The binder, a nanobody, covers a surface of the probable chemoreceptor glutamine deamidase CheD from Pseudomonadota that is made up of several strands, their neighbouring loops and one side of a helix.

Target sequence: MIRPLHPVEIFLQPGDHYFADRDTRIRTVLGSCVSMTFWHPQLLVGGMCHYMLPERGGERREGDWPAPDGRYADEAIALLMKKMDAVGASHKEYQVKLFGGGNMFPETNKNMNVMSQVGSRNVQAARRLAKQHGFTCVAEHLGDIGHRNVIFEVWSGEVWVKHTNVVSIAGLEPLNRRLG

Starting nanobody: QVQLQESGGGLVQAGGSLRLSCTTSGFTGTPYMMSWFRQAPGEEREFVGAIMVFGGFTYYADSVKGRFTISRDNAKNTFYLQMNSLKTEDTAVYYCAALFLGRLPDGDFTYVMYWGQGTQVTVSS

All structures and binding effects described here come from computation and have yet to be tested by experiment. Numbering is sequential along each chain and follows no antibody scheme. Each step makes substitutions in the incumbent, the best binder so far.

## Step 1

Three substitutions come together: F to D at position 57 in CDR2, and D to K at 108 and Y to H at 111 in CDR3. F57 touches target M52, L53, R71 and Y72; D108 forms salt bridges with target R27 and K162; Y111 rests against target V29, M104 and H147. Predicted affinity is far lower, and no reliable binding mode emerges. Charge reversal beside two basic residues is a plausible cause, but it is not isolated.

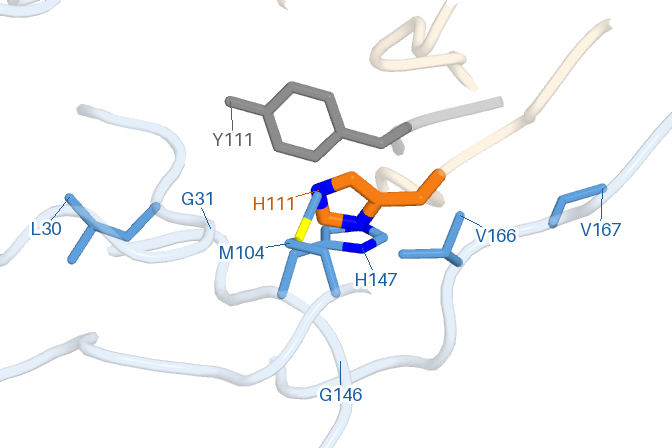
Y to H at position 111, overlaid on the incumbent's pose, with the old side chain gray, the new one orange and target residues including M104 and H147 blue. Dashes in these pictures mark polar contacts in a single prediction; the text goes by what most predictions agree on, which may be fewer bonds.

## Step 2

This variant has Y to D at position 32 in CDR1, with F to G at 109 and T to V at 110 in CDR3. Y32 grazes target P14 and C33, F109 lies against target F11, R27 and V29, and T110 hydrogen-bonds to target H147. The modelled interaction gets stronger, and all three are kept.

D32 has no steady contact, G109 retains a backbone hydrogen bond to target N149, and V110 leans on target H147. The binder shifts: its F54 gains target M52 and L53, while its F57 loses target M52 and R71. Removing the ring at 109 may allow this resettling, although no single substitution can be credited.

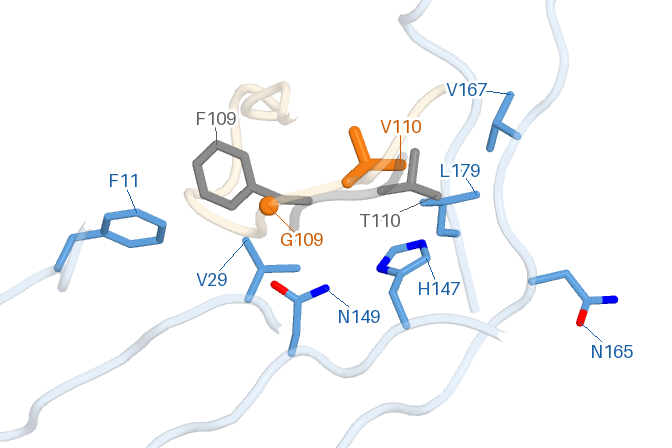
F to G at position 109 and T to V at 110, near target F11, V29, H147 and N149.

## Step 3

L to W at position 101 replaces a CDR3 leucine that contacts target V29. The result is a predicted gain, and W101 joins the incumbent. The indole keeps V29 and also reaches target F11, Q13 and P14, probably burying more of this largely nonpolar patch.

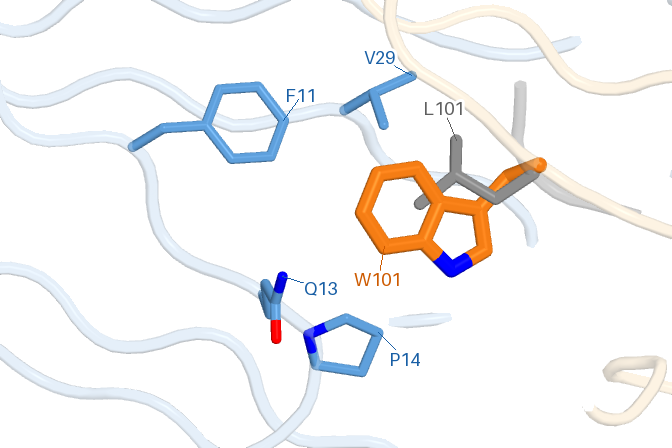
L to W at position 101, with target F11, Q13, P14 and V29.

## Step 4

V to K at position 110 alters a residue that now only brushes target V29, H147 and V167. A large predicted loss follows. The variant cannot be placed confidently, perhaps because a long, charged side chain suits these mostly nonpolar neighbours poorly.

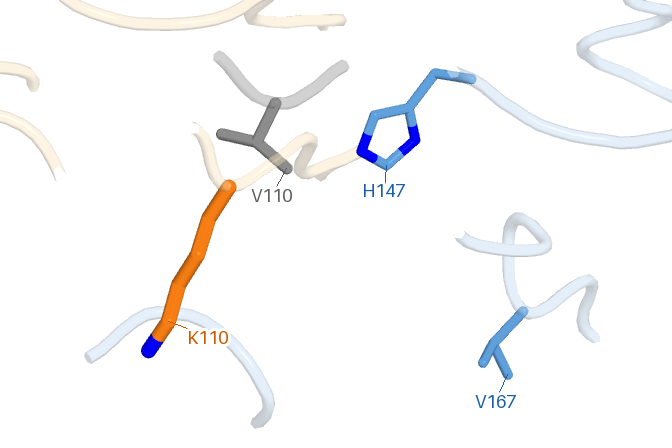
V to K at position 110, beside target H147 and V167.

## Step 5

G to I at position 109 adds a branched side chain where the backbone bonds to target N149. The modelled interaction gets much weaker, with no dependable pose. Phenylalanine fits here in the starting design, so any crowding may be specific to the shifted arrangement or to branching near the backbone.

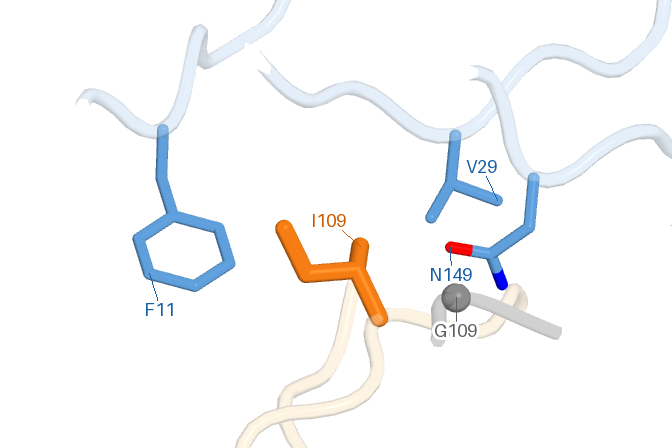
G to I at position 109, with target F11, V29 and N149.

## Step 6

G to Y at position 107 changes a CDR3 residue in marginal contact with target F11 and R27. Predicted affinity is much lower, and the binder's placement becomes uncertain. The loop may need glycine's small size or backbone flexibility.

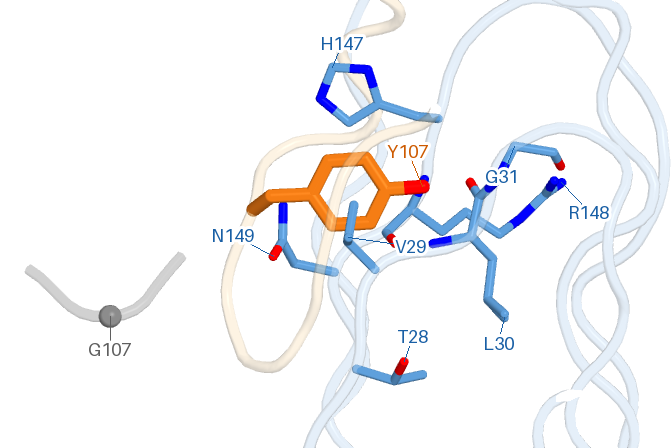
G to Y at position 107, overlaid on the incumbent's pose near target V29, H147 and N149.

## Step 7

CDR3 receives W to G at position 101, R to V at 103 and V to Y at 112. W101 covers the patch around target P14, R103 touches target F11 near the like-charged R27, and V112 meets target V167 and I169. Together they bring a large predicted loss. V103 and Y112 keep their packing partners, whereas G101 has no lasting contact, which makes the missing indole the likeliest cause.

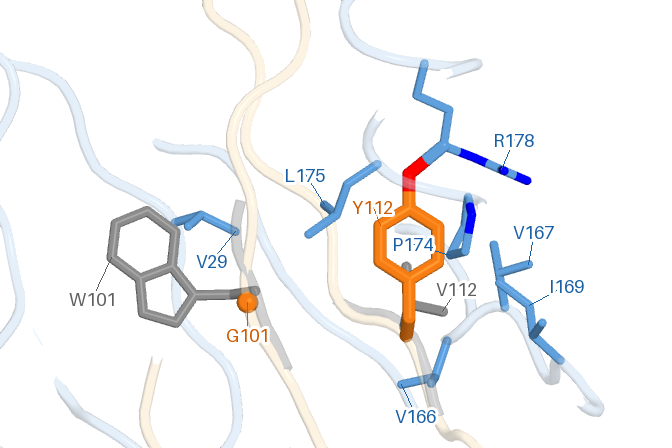
V to Y at position 112 and W to G at 101, with target V29, V167 and I169.

## Step 8

The substitutions are L to M at position 99, W to L at 101 and V to I at 110. In CDR3, L99 contacts target M104, W101 spans target F11, Q13, P14 and V29, and V110 skims target H147. The modelled interaction is far weaker and lacks a settled geometry. All three remain hydrophobic, suggesting that shape matters as well.

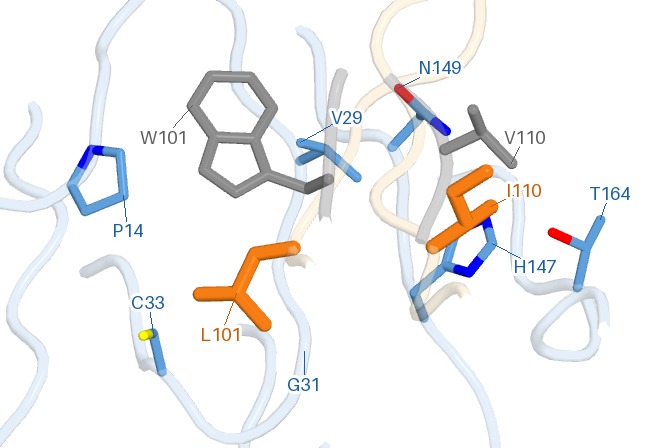
W to L at position 101 and V to I at 110, overlaid on the incumbent's pose near target P14, V29 and H147.

## Step 9

F to D at position 57 now comes alone, replacing a ring whose only remaining partner is target L53. Predicted affinity is higher, and D57 is carried forward. The aspartate hardly reaches L53, and binder M33 loses target M115, so the contacts do not explain the gain. The loss in step 1 may therefore stem from the other two substitutions, though the background differs.

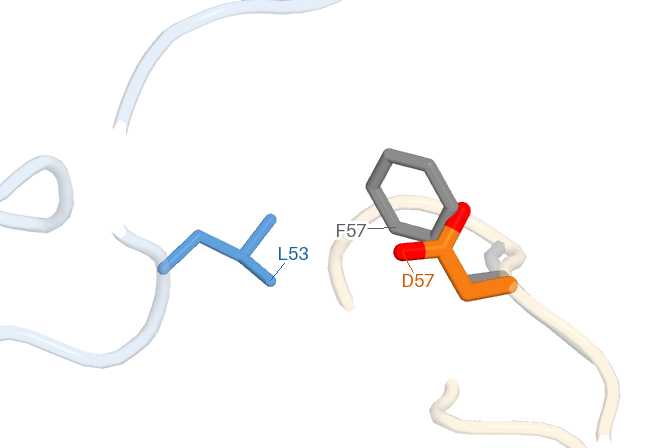
F to D at position 57, beside target L53.

## Step 10

F to V at position 54 accompanies Y to L at 111 and M to L at 113. F54 in CDR2 sits against target M52, L53, R71 and Y72. Y111 contacts target V29, L30, G31, M104, H147 and V166, while M113 in CDR3 meets target F105, and both form backbone hydrogen bonds with target V167. The predicted loss is large, and no convincing complex forms. Two aromatic rings are gone, probably leaving gaps in the packing.

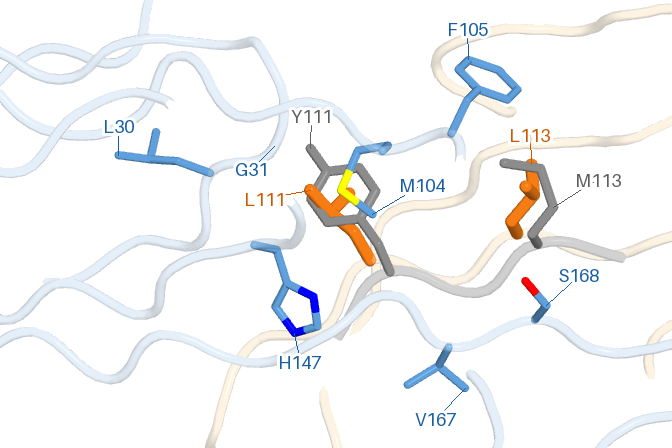
Y to L at position 111 and M to L at 113, with target M104, F105, H147 and V167.

## Step 11

S to K at position 35 lengthens a CDR1 residue lying against target F105. Predicted affinity drops sharply, and the pose is unresolved. Binder M33, F37, F47 and M113 also surround that ring, likely leaving little room for a charged lysine.

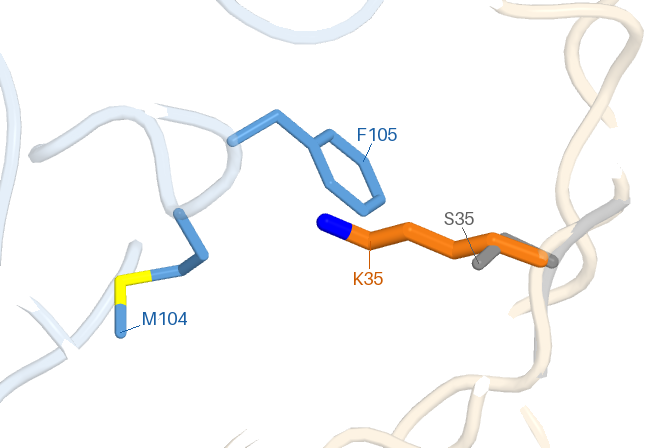
S to K at position 35, overlaid on the incumbent's pose beside target M104 and F105.

## Step 12

G to W at position 107 replaces a glycine whose backbone hydrogen-bonds to target R27 in this incumbent. The modelled interaction becomes much weaker. As with tyrosine, no trustworthy pose results, supporting the inference that this part of the loop cannot accommodate a bulky ring.

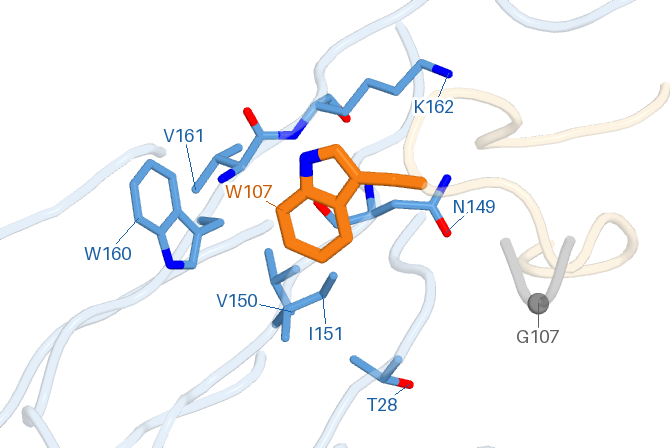
G to W at position 107, overlaid on the incumbent's pose near target N149, W160 and K162.

## Step 13

Y to L at position 114 changes the end of CDR3, which touches target I169. Predicted affinity is essentially unchanged, and the incumbent keeps Y114. Leucine maintains the contact, although binder V112 loses target V167, so the aromatic ring seems dispensable.

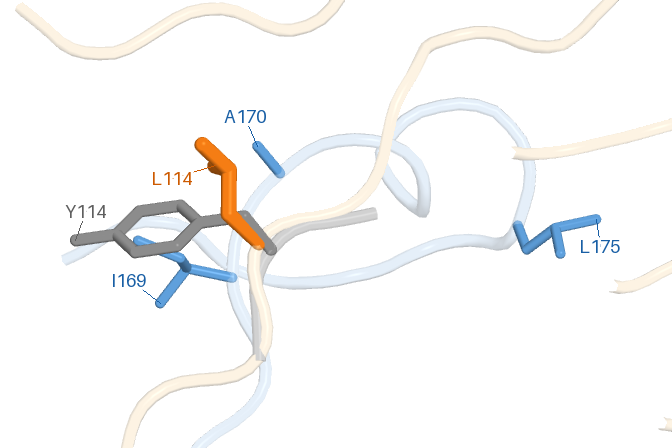
Y to L at position 114, with target I169, A170 and L175.

## Step 14

This step combines F to R at position 54, V to I at 112 and M to V at 113. F54 occupies the patch containing target R71, V112 touches target V167 and I169, and M113 contacts target F105. The outcome is a large predicted loss, without a well-defined pose. Arginine may be repelled by target R71, and valine may fall short of F105, but the effects cannot be separated.

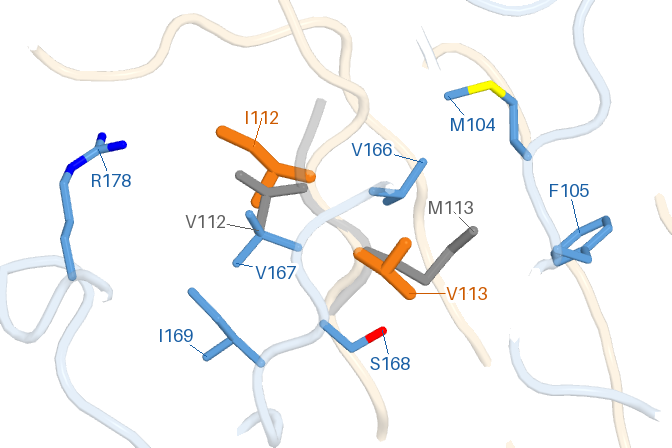
M to V at position 113 and V to I at 112, overlaid on the incumbent's pose near target F105, V167 and I169.

## Step 15

W to L at position 101 is made alone, at the contact with target F11, Q13, P14 and V29. The modelled interaction gets far weaker, and the binder has no reliable placement. This isolates the value of the indole and could account for step 8. Earlier designs dock with L101, so dependence on tryptophan may be greater with D57 present.

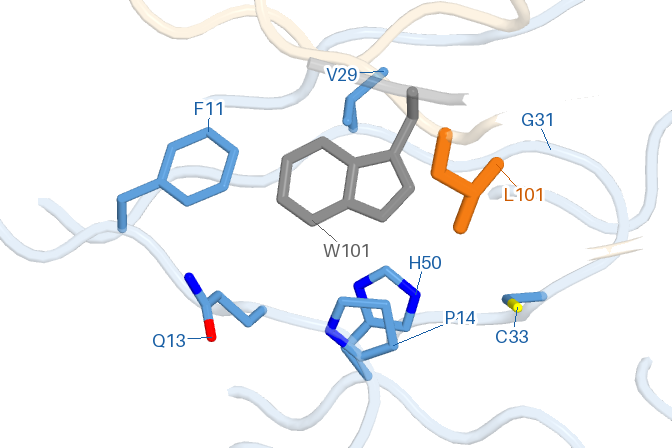
W to L at position 101, overlaid on the incumbent's pose near target F11, Q13, P14 and V29.

## Step 16

D to L at position 108 comes with Y to E at 111 and M to L at 113. D108 forms a salt bridge with target K162, Y111 lies between target V29, M104 and H147, and M113 touches target F105. Predicted affinity is far lower.

The binder adopts a different pose, in which L108 has no stable contact and E111 hydrogen-bonds to target S32. L113 still meets target F105, but the backbone bonds from 111 and 113 to target V167 and I169 disappear. The new polar contacts apparently cannot replace those lost.

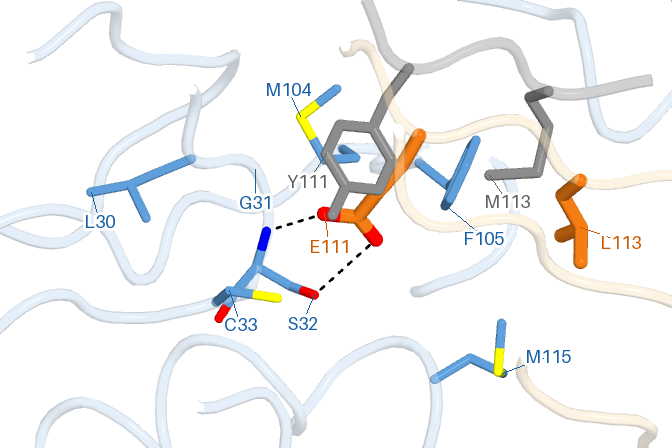
Y to E at position 111 and M to L at 113, with target G31, S32, M104 and F105.

## Step 17

G to S at position 109 puts a small polar side chain on the residue bonded to target N149. A large predicted loss results, with no clear docking arrangement. Taken with the isoleucine result, this suggests that the shifted loop needs a close approach or backbone conformation best suited to glycine.

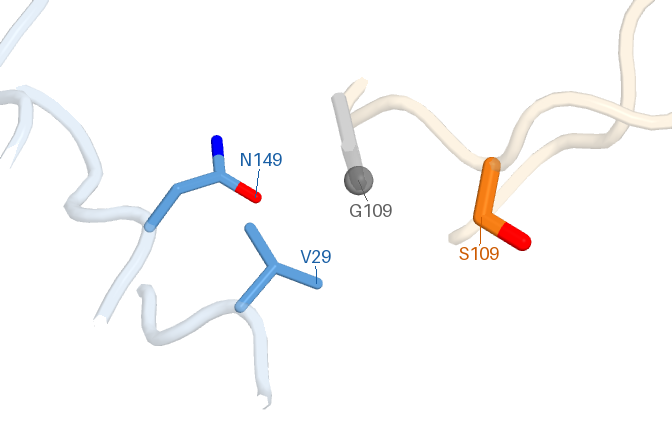
G to S at position 109, overlaid on the incumbent's pose beside target V29 and N149.

## What the predictions favor

The best design is the incumbent from step 9, whose predicted affinity is far higher than that of the start. It carries Y to D at position 32, F to D at 57, L to W at 101, F to G at 109 and T to V at 110.

Final nanobody: QVQLQESGGGLVQAGGSLRLSCTTSGFTGTPDMMSWFRQAPGEEREFVGAIMVFGGDTYYADSVKGRFTISRDNAKNTFYLQMNSLKTEDTAVYYCAALFWGRLPDGDGVYVMYWGQGTQVTVSS

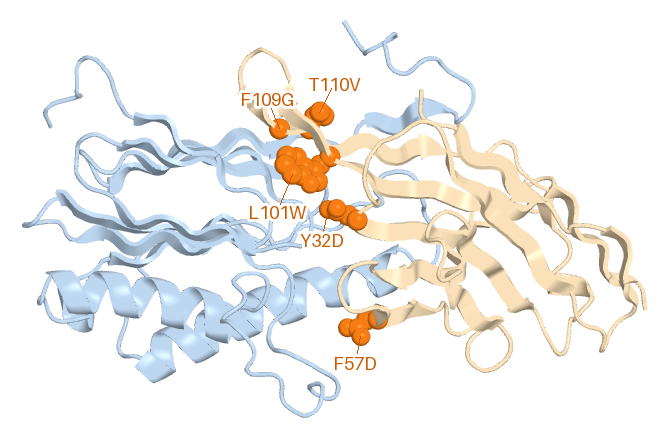
The final complex, with the target pale blue, the binder pale orange and side chains that differ from the start as orange spheres.

The predictions favor a binder that covers CheD's nonpolar patches with aromatic side chains. The clearest case is W101, over target F11, Q13, P14 and V29. Binder F54 near target L53 and Y72, Y111 near target M104 and H147, and M113 on target F105 also appear worth keeping, as does the acidic D108 opposite target K162, although these are changed only in combinations. Backbone hydrogen bonds from binder 111, 113 and 115 fasten the chain along target V167 and I169, while binder F47 and Y59 cover the helix around target M115.

The predictions also favor glycine at binder positions 107 and 109 and a small residue at 35. Position 57 does better with aspartate than phenylalanine in the shifted pose, and 114 accepts leucine. They disfavor lysine at 35 or 110, bulky rings at 107, even serine at 109 in this pose, and a smaller side chain at 101.